Biochemist: The target is the coil containing protein of Risingsunvirus risingsun, possibly just one domain of it: MGEKKEFVVQGVHEYQYNGETHCEAVSDDKAKFWSVYRVDHQGLSSALCDCPTREKAEFIATRLNFVKDIREELNAMLAK

The starting nanobody, numbered sequentially along its chain, is: QVQLQESGGGLVQAGGSLTLSCAVSGLNFSTGTVGWFRQAPGKEREFVAAIELPRNFVYYTDSVKGRFTISRDNAKNTVFLQMNSLKPEDTAVYYCAASRGSYLNYYDEPSVYDYWGQGTQVTVSS

Predicted starting complex, target first:
């Protein structure tokens, strides 16, 4: 299952440092919330949404990866 | 043009502290990543810390976690590396680097950083 995934989930710990919010990627046992990230074909990433559980974040990521697969299938059918 | 200028290096005794600054010009601070790398004589450049914008997502190499803190001053386009509990093995030239984007699993790879400063020497005496 070494599939390339455009949408991935990361556990997040958020805290204050000198009056500014900082975030750190952490394991699930330390996470306060889970973010869904979009990663493009070059590895460039951006955060899309924050979820209160990993299950909700994975639900969203799974749906978005499914839509991506449909989009890629349609583009392949229109090419050539 | 993006330009990076490090400052704050110097000589400090073990157990001491230093704050490094990286002034960033020509880069929109609404997105991107700023990282600190270091290179000791005879060694390869190694990752120290990074901060990913705009959420201030921070990353550290294991050997500095708990001792170093990366942060930024959004109003002045400056990134800081607060170095506490310094050890002789922290002696190196410290480089600031920047990328216009964030690379989730590659923040510790020099190749994803497009812009580099000239370096500032940090020397920690025993």
């Amino acid at each position: 299952m070494g599939e390339k995934k455009e949408f991935v989930v990361q556990g997040v710990h958020e805290y204050q440092y000198n009056g500014e919010t900082h975030c750190e990627a952490v394991s699930d046992d330390k996470a306060k919330f889970w973010s869904v990230y979009r990663v493009d074909h070059q590895g460039l990433s951006s955060a899309l949404c924050d979820c209160p559980t990993r299950e909700k974040a994975e639900f969203i990521a799974t749906r978005l990866n499914f839509v991506k697969d449909i989009r890629e299938e349609l583009n392949a059918m229109l090419a050539k | 043009q993006v330009q990076l200028q490090e400052s704050g290096g110097g000589l400090v005794q073990a157990g001491g502290s230093l704050t490094l600054s990286c002034a960033v010009s020509g880069l929109n601070f609404s997105t991107g990543t700023v990282g600190w790398f270091r290179q000791a004589p005879g060694k390869e450049r190694e990752f120290v810390a990074a901060i990913e914008l705009p959420r201030n997502f921070v990353y550290y190499t294991d050997s500095v976690k708990g001792r170093f803190t990366i942060s930024r001053d959004n109003a002045k386009n400056t990134v800081f590396l607060q170095m506490n509990s310094l050890k002789p093995e922290d002696t190196a030239v410290y480089y600031c680097a920047a990328s216009r984007g964030s690379y989730l699993n590659y923040y510790d790879e020099p190749s994803v950083y497009d812009y580099w400063g000239q370096g500032t020497q940090v020397t920690v005496s025993s």

Structural biologist: All structures and outcomes here are computed predictions, and none is confirmed by experiment.

Biochemist: The first candidate has Tyr103Trp and Leu104Pro in the binder's CDR3. What happens?

Structural biologist: It is less likely to bind, by the model, than the starting baseline. Originally, binder Tyr103 rests against target Gly43 and Leu44, while binder Leu104 touches target Tyr37 and hydrogen-bonds through its backbone to target Ser45. The candidate cannot be placed reliably. Proline restricts the backbone and removes its NH, which may disturb this arrangement, but tryptophan's bulk could also matter.

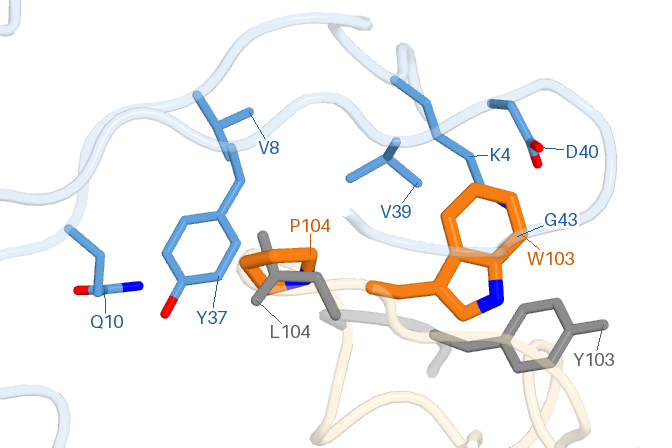
Tyr103Trp and Leu104Pro near target Tyr37, Val39 and Gly43, with old side chains gray, new ones orange and target residues blue. The close-ups each come from a single predicted structure, whose polar contacts are dashed; the text counts only contacts that most of the models share.

Biochemist: What about Arg55Phe and Phe57Tyr in CDR2?

Structural biologist: That is a large predicted loss. Binder Arg55 normally forms a salt bridge with target Asp50 and a hydrogen bond to Ser35, and binder Phe57 covers target Val12, Cys23, Glu24, Ala25 and Tyr37. No dependable pose emerges. Phenylalanine cannot supply arginine's polar bonds, and tyrosine's hydroxyl may be awkward to bury, so either substitution could be responsible.

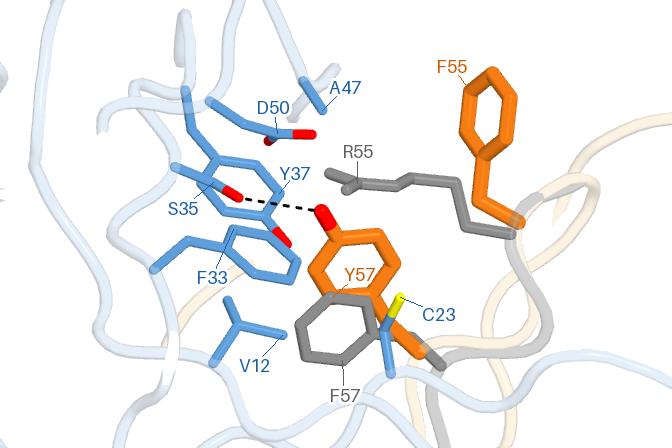
Arg55Phe and Phe57Tyr with target Val12, Cys23, Ser35, Tyr37 and Asp50.

Biochemist: How do Glu52Gln in CDR2 and Asn105Tyr in CDR3 fare?

Structural biologist: They give a predicted gain, and both enter the baseline. Binder residue 52 loses its charge but has no consistent target contact in either form. Binder Asn105 also lacks one, whereas Tyr105 reaches target Lys4 and Val39. A ring lying against valine and lysine's hydrocarbon stem plausibly helps, though the two substitutions are not separated.

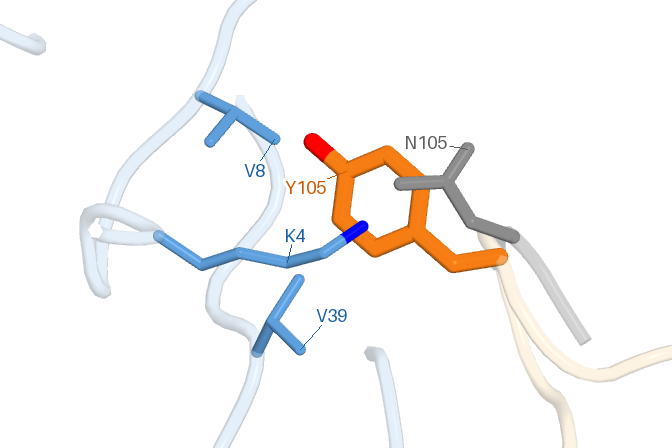
Asn105Tyr beside target Lys4, Val8 and Val39.

Biochemist: And Val58Lys in CDR2 with Leu104Trp?

Structural biologist: This candidate is far less likely to bind, by the model. In the baseline, binder Val58 sits against target His22 and Glu24 and pairs its backbone with Cys23 in that strand. Binder Leu104 contacts target Gln10 and Tyr37. The new placement is too uncertain to read. Lysine may support strand pairing less well than valine, or tryptophan may be too large for leucine's space.

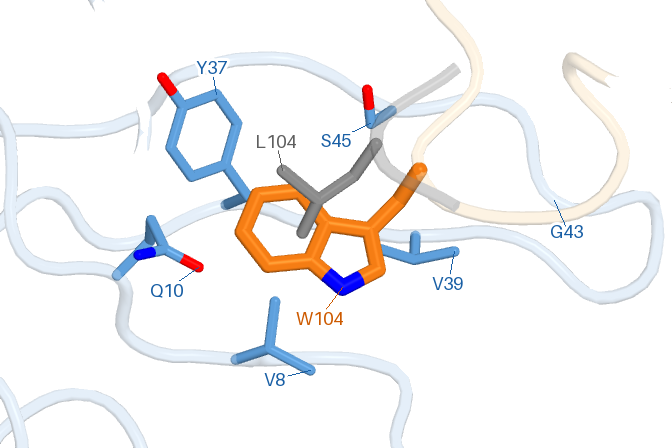
Leu104Trp among target Gln10, Tyr37, Val39 and Ser45.

Biochemist: What do Tyr103Phe and Leu104Tyr do?

Structural biologist: They bring a predicted loss. Binder Phe103 keeps the contacts with target Gly43 and Leu44. Binder Tyr104 retains target Tyr37, trades Gln10 for Val8 and Val39, and makes its backbone hydrogen bond to Gly43 instead of Ser45. Binder Tyr106 also gains a hydrogen bond to target Lys4. The switch of backbone partner suggests a loop shift that the added contacts do not repay.

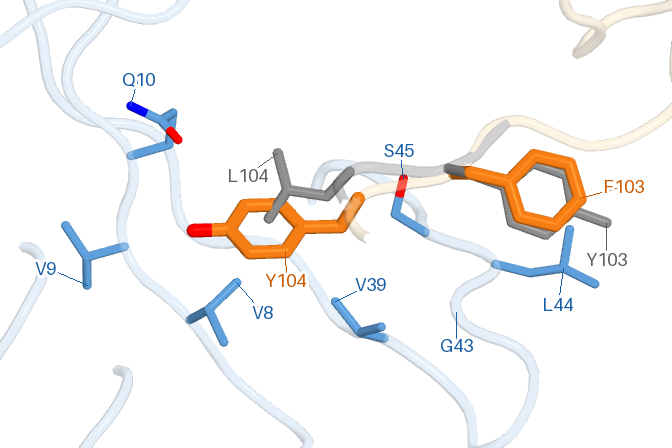
Tyr103Phe and Leu104Tyr with target Val8, Val39, Gly43, Leu44 and Ser45.

Biochemist: What comes of Ser102Asn and Glu109Arg, both in CDR3?

Structural biologist: By the model, this candidate is more likely to bind, so it becomes the baseline. Binder residue 102 uses its backbone for two hydrogen bonds to target Ser45, before and after. Binder residue 109 reverses its charge without a lasting target contact in either form. The contacts do not explain the gain.

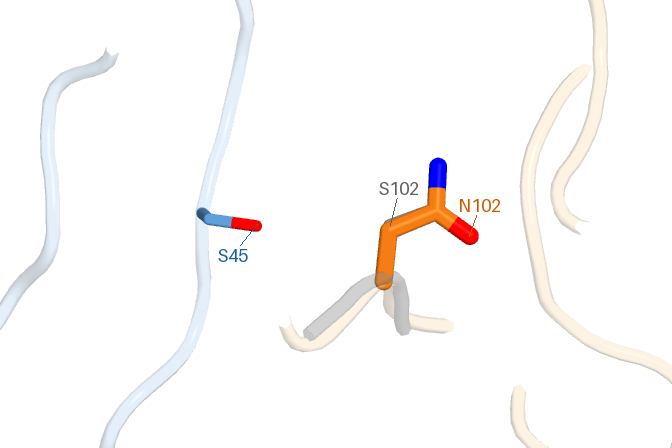
Ser102Asn next to target Ser45.

Biochemist: Suppose Gly101Phe comes with Asn102Ser.

Structural biologist: The predicted loss is large. Binder Gly101 only grazes target Leu44, while Phe101 presses against it, and binder Phe57 picks up target Tyr37. However, binder residue 102 keeps just one of its two bonds to target Ser45. Serine makes both in the starting design, so I suspect that replacing the flexible glycine strains the loop, although that substitution is not isolated.

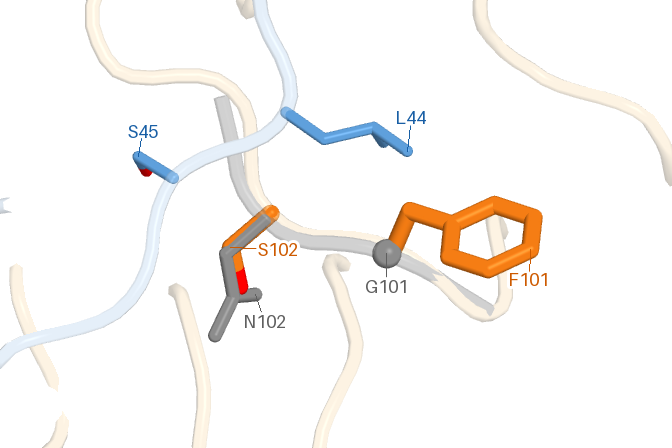
Gly101Phe and Asn102Ser alongside target Leu44 and Ser45.

Biochemist: How does Leu104Tyr do when paired with Tyr105Ala?

Structural biologist: The pair is less likely to bind, by the model. Binder residue 104 leaves target Tyr37 for Val8 and Val39, and its backbone bond again moves from Ser45 to Gly43. Binder Ala105 loses the ring's contact with target Val39, while binder Arg55 gains a hydrogen bond to target Tyr37. Both Tyr104 candidates share the backbone switch and a loss, which suggests that leucine fits better here.

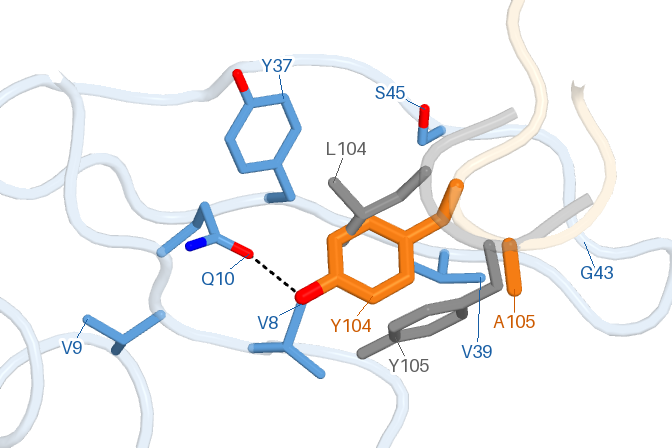
Leu104Tyr and Tyr105Ala near target Val8, Tyr37, Val39, Gly43 and Ser45.

Biochemist: And Tyr105Val with Tyr106Gln?

Structural biologist: Predicted binding is essentially unchanged, and the baseline stays. Binder residue 105 gives up target Val39. Binder Tyr106 hydrogen-bonds to target Lys4 and lies against Gly43, whereas Gln106 merely brushes target Gln42 and Gly43. Binder Leu104 now touches target Ser45 without its hydrogen bond. These interactions seem dispensable here, so losing that bond may not by itself explain the Tyr104 results.

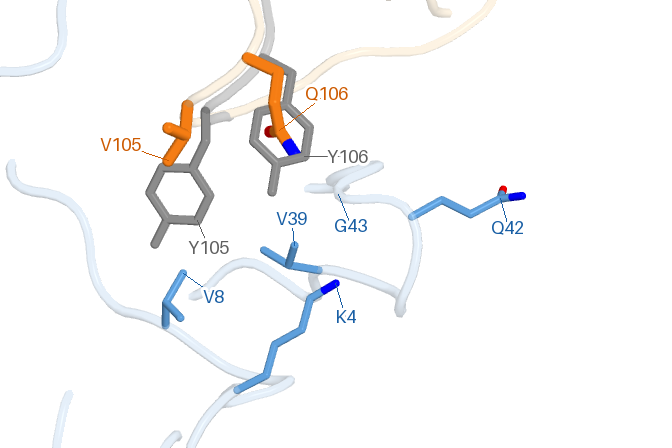
Tyr105Val and Tyr106Gln with target Lys4, Val39, Gln42 and Gly43.

Biochemist: What is the result of Phe57Ile and Gly101Phe?

Structural biologist: A large predicted loss, with no trustworthy pose. Binder Phe57 spans target Val12, Cys23, Glu24 and Ala25 in the baseline, and binder Gly101 lightly meets target Leu44. Isoleucine branches close to the backbone and may fit the ring's site poorly. Phe101 now appears in two large losses, which casts suspicion on it without clearing Ile57.

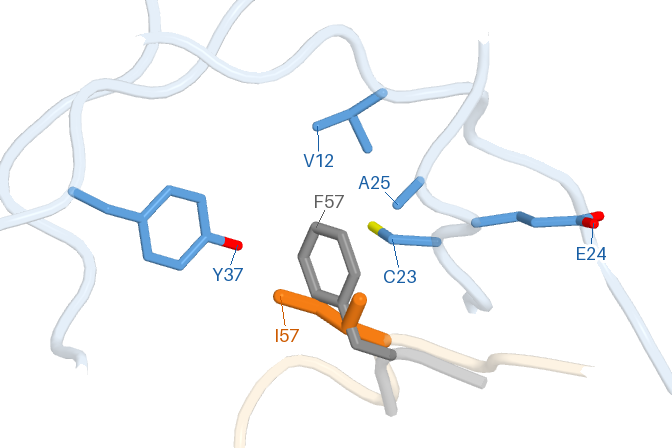
Phe57Ile facing target Val12, Cys23, Glu24, Ala25 and Tyr37.

Biochemist: How about Phe57Thr and Asn102Gln?

Structural biologist: The model rates this candidate less likely to bind. Of the ring's four target partners, binder Thr57 keeps only Cys23. Binder Val58 also loses target His22, although binder Leu104 gains target Gln10. Binder Gln102 preserves both bonds to target Ser45, so the likelier cause is that small, polar threonine leaves a largely nonpolar patch uncovered.

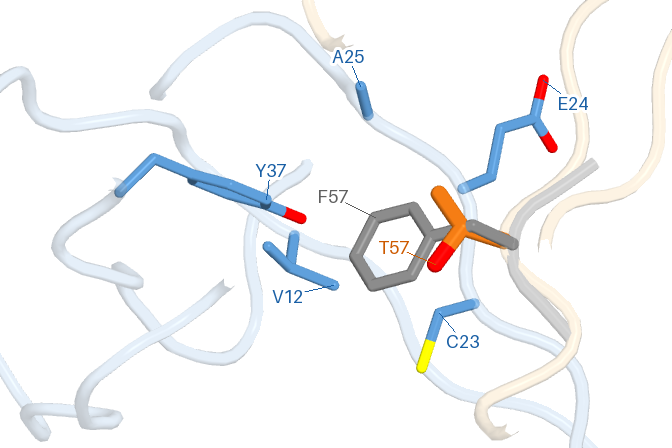
Phe57Thr with target Val12, Cys23, Glu24 and Ala25.

Biochemist: What follows from Tyr103Leu and Tyr106His?

Structural biologist: Binding is far less likely, by the model. Where binder Tyr103 lies firmly on target Gly43 and Leu44, leucine only skims them and Ser45. Binder His106 loses the bond to target Lys4 and scarcely reaches Gly43, while binder Tyr105 adds target Val8. Since glutamine is tolerated at 106, I lean toward the missing ring at 103 as the cause, though histidine may contribute.

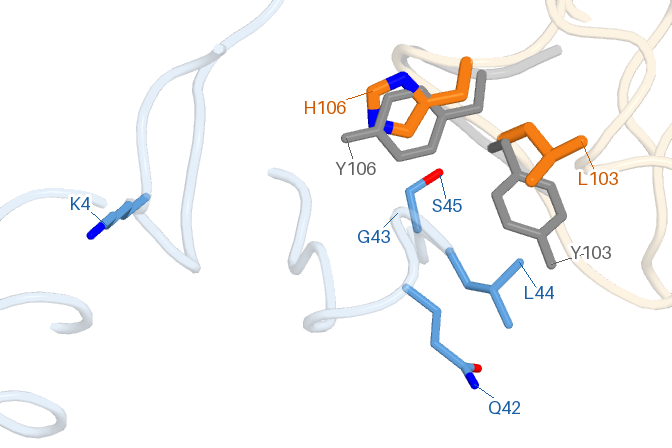
Tyr103Leu and Tyr106His near target Lys4, Gly43, Leu44 and Ser45.

Biochemist: And Tyr59Trp in CDR2 together with Tyr103Thr?

Structural biologist: Those give a predicted loss. Either ring at binder position 59 makes only glancing contact with target Ala25. Binder Thr103 loses target Leu44 and just brushes Gly43 and Ser45. Glycine leaves the target backbone exposed, and a flat aromatic ring can probably cover that surface better than a short, branched side chain.

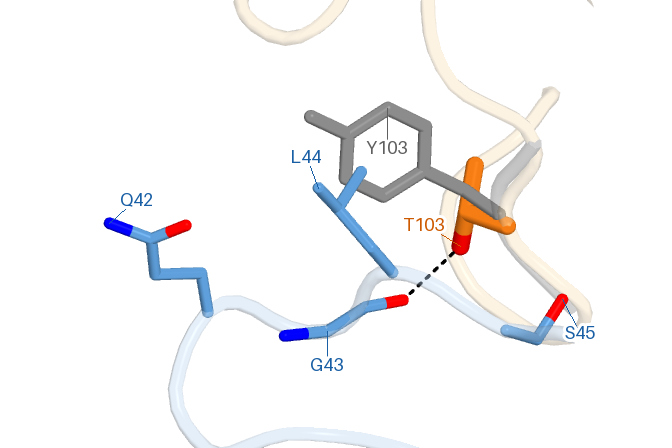
Tyr103Thr beside target Gln42, Gly43, Leu44 and Ser45.

Biochemist: Where do Phe57His and Asn102Thr leave the design?

Structural biologist: Less likely to bind than the baseline, by the model. Binder His57 holds target Val12, Cys23 and Glu24 but loses Ala25. Binder Thr102 keeps both bonds to target Ser45 and adds one from its side chain to that residue's backbone. The smaller, more polar ring at 57 may cost more than this extra bond provides.

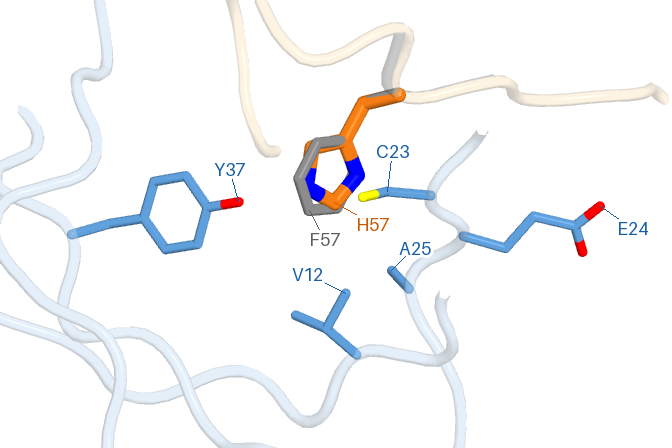
Phe57His among target Val12, Cys23, Glu24 and Ala25.

Biochemist: What happens with Phe57Leu and Tyr106Asn?

Structural biologist: The outcome is a predicted loss. Binder Leu57 keeps target Cys23, Glu24 and Ala25 but misses Val12, and binder Asn106 loses target Lys4 and Gly43. Elsewhere, binder Val58 loses target His22, binder Leu104 takes over target Val39 from binder Tyr105, and binder Arg55 gains target Ala47. Leucine may lack the necessary reach, but so many shifts leave the cause uncertain.

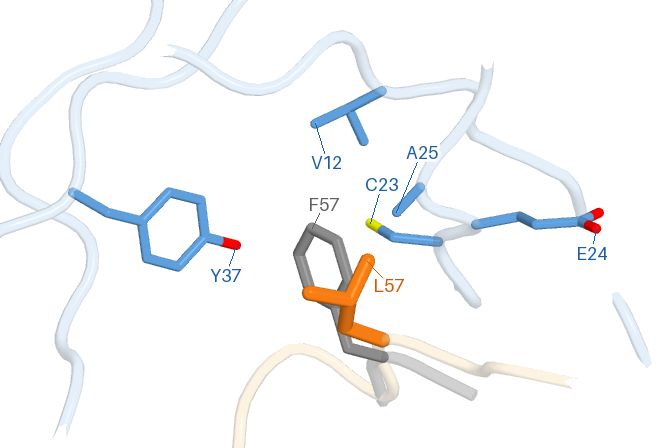
Phe57Leu near target Val12, Cys23, Glu24 and Ala25.

Biochemist: How do Leu53Phe and Phe57Met in CDR2 fare?

Structural biologist: They yield a predicted gain, and both are kept. Binder residue 53 has no stable target contact before or after. Binder Met57 retains all four of the ring's target partners: Val12, Cys23, Glu24 and Ala25. Its long, flexible, nonpolar side chain may adapt well to that surface, or Phe53 may help shape the loop. The unchanged contacts cannot settle which.

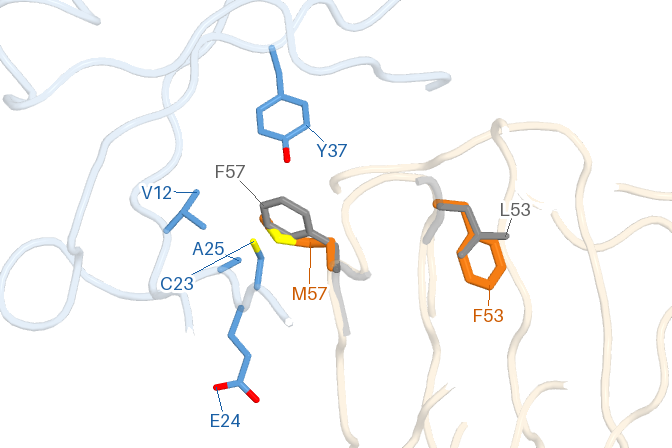
Leu53Phe and Phe57Met with target Val12, Cys23, Glu24, Ala25 and Tyr37.

Biochemist: Which design is best overall?

Structural biologist: That one, carrying Glu52Gln, Leu53Phe, Phe57Met, Ser102Asn, Asn105Tyr and Glu109Arg. By the model, it is far more likely to bind than the start, with moderate confidence in its interface. Its sequence is: QVQLQESGGGLVQAGGSLTLSCAVSGLNFSTGTVGWFRQAPGKEREFVAAIQFPRNMVYYTDSVKGRFTISRDNAKNTVFLQMNSLKPEDTAVYYCAASRGNYLYYYDRPSVYDYWGQGTQVTVSS

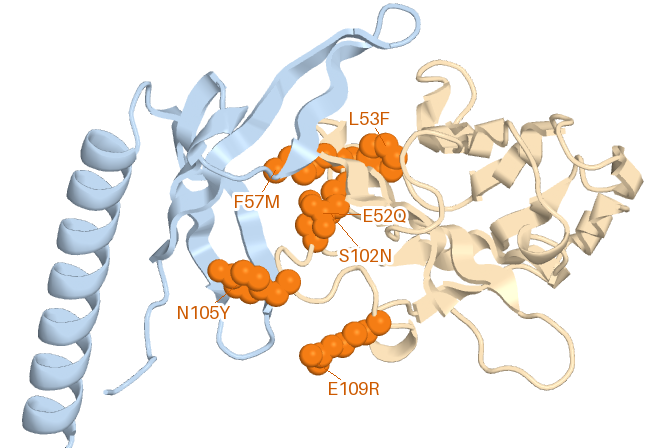
The whole final complex, with the target pale blue, the binder pale orange and side chains that differ from the start as orange spheres.

Biochemist: So what does this target want from a binder?

Structural biologist: The predictions favor two loops holding target strands through backbone hydrogen bonds. In CDR2, binder Asn56 and Val58 pair with target Cys23, and binder Arg55 supplies a positive charge for target Asp50. Position 57 appears to need a nonpolar side chain that spans target Val12 and Ala25, as methionine and phenylalanine do. Binder framework residues Thr69 and Ser71 rest on target Tyr17, though they are never varied.

In CDR3, the predictions favor glycine at 101, a backbone at 102 bonded to target Ser45, tyrosine at 103 over target Gly43 and Leu44, and leucine at 104 against target Tyr37. Binder positions 105 and 106 seem more forgiving.

Because the substitutions come in pairs, each preference is an inference. With that caution, the predictions argue against removing the binder's charge at 55, using short or polar side chains at 57, putting lysine at 58, adding rings at 101 or 104, and giving up the aromatic ring at 103.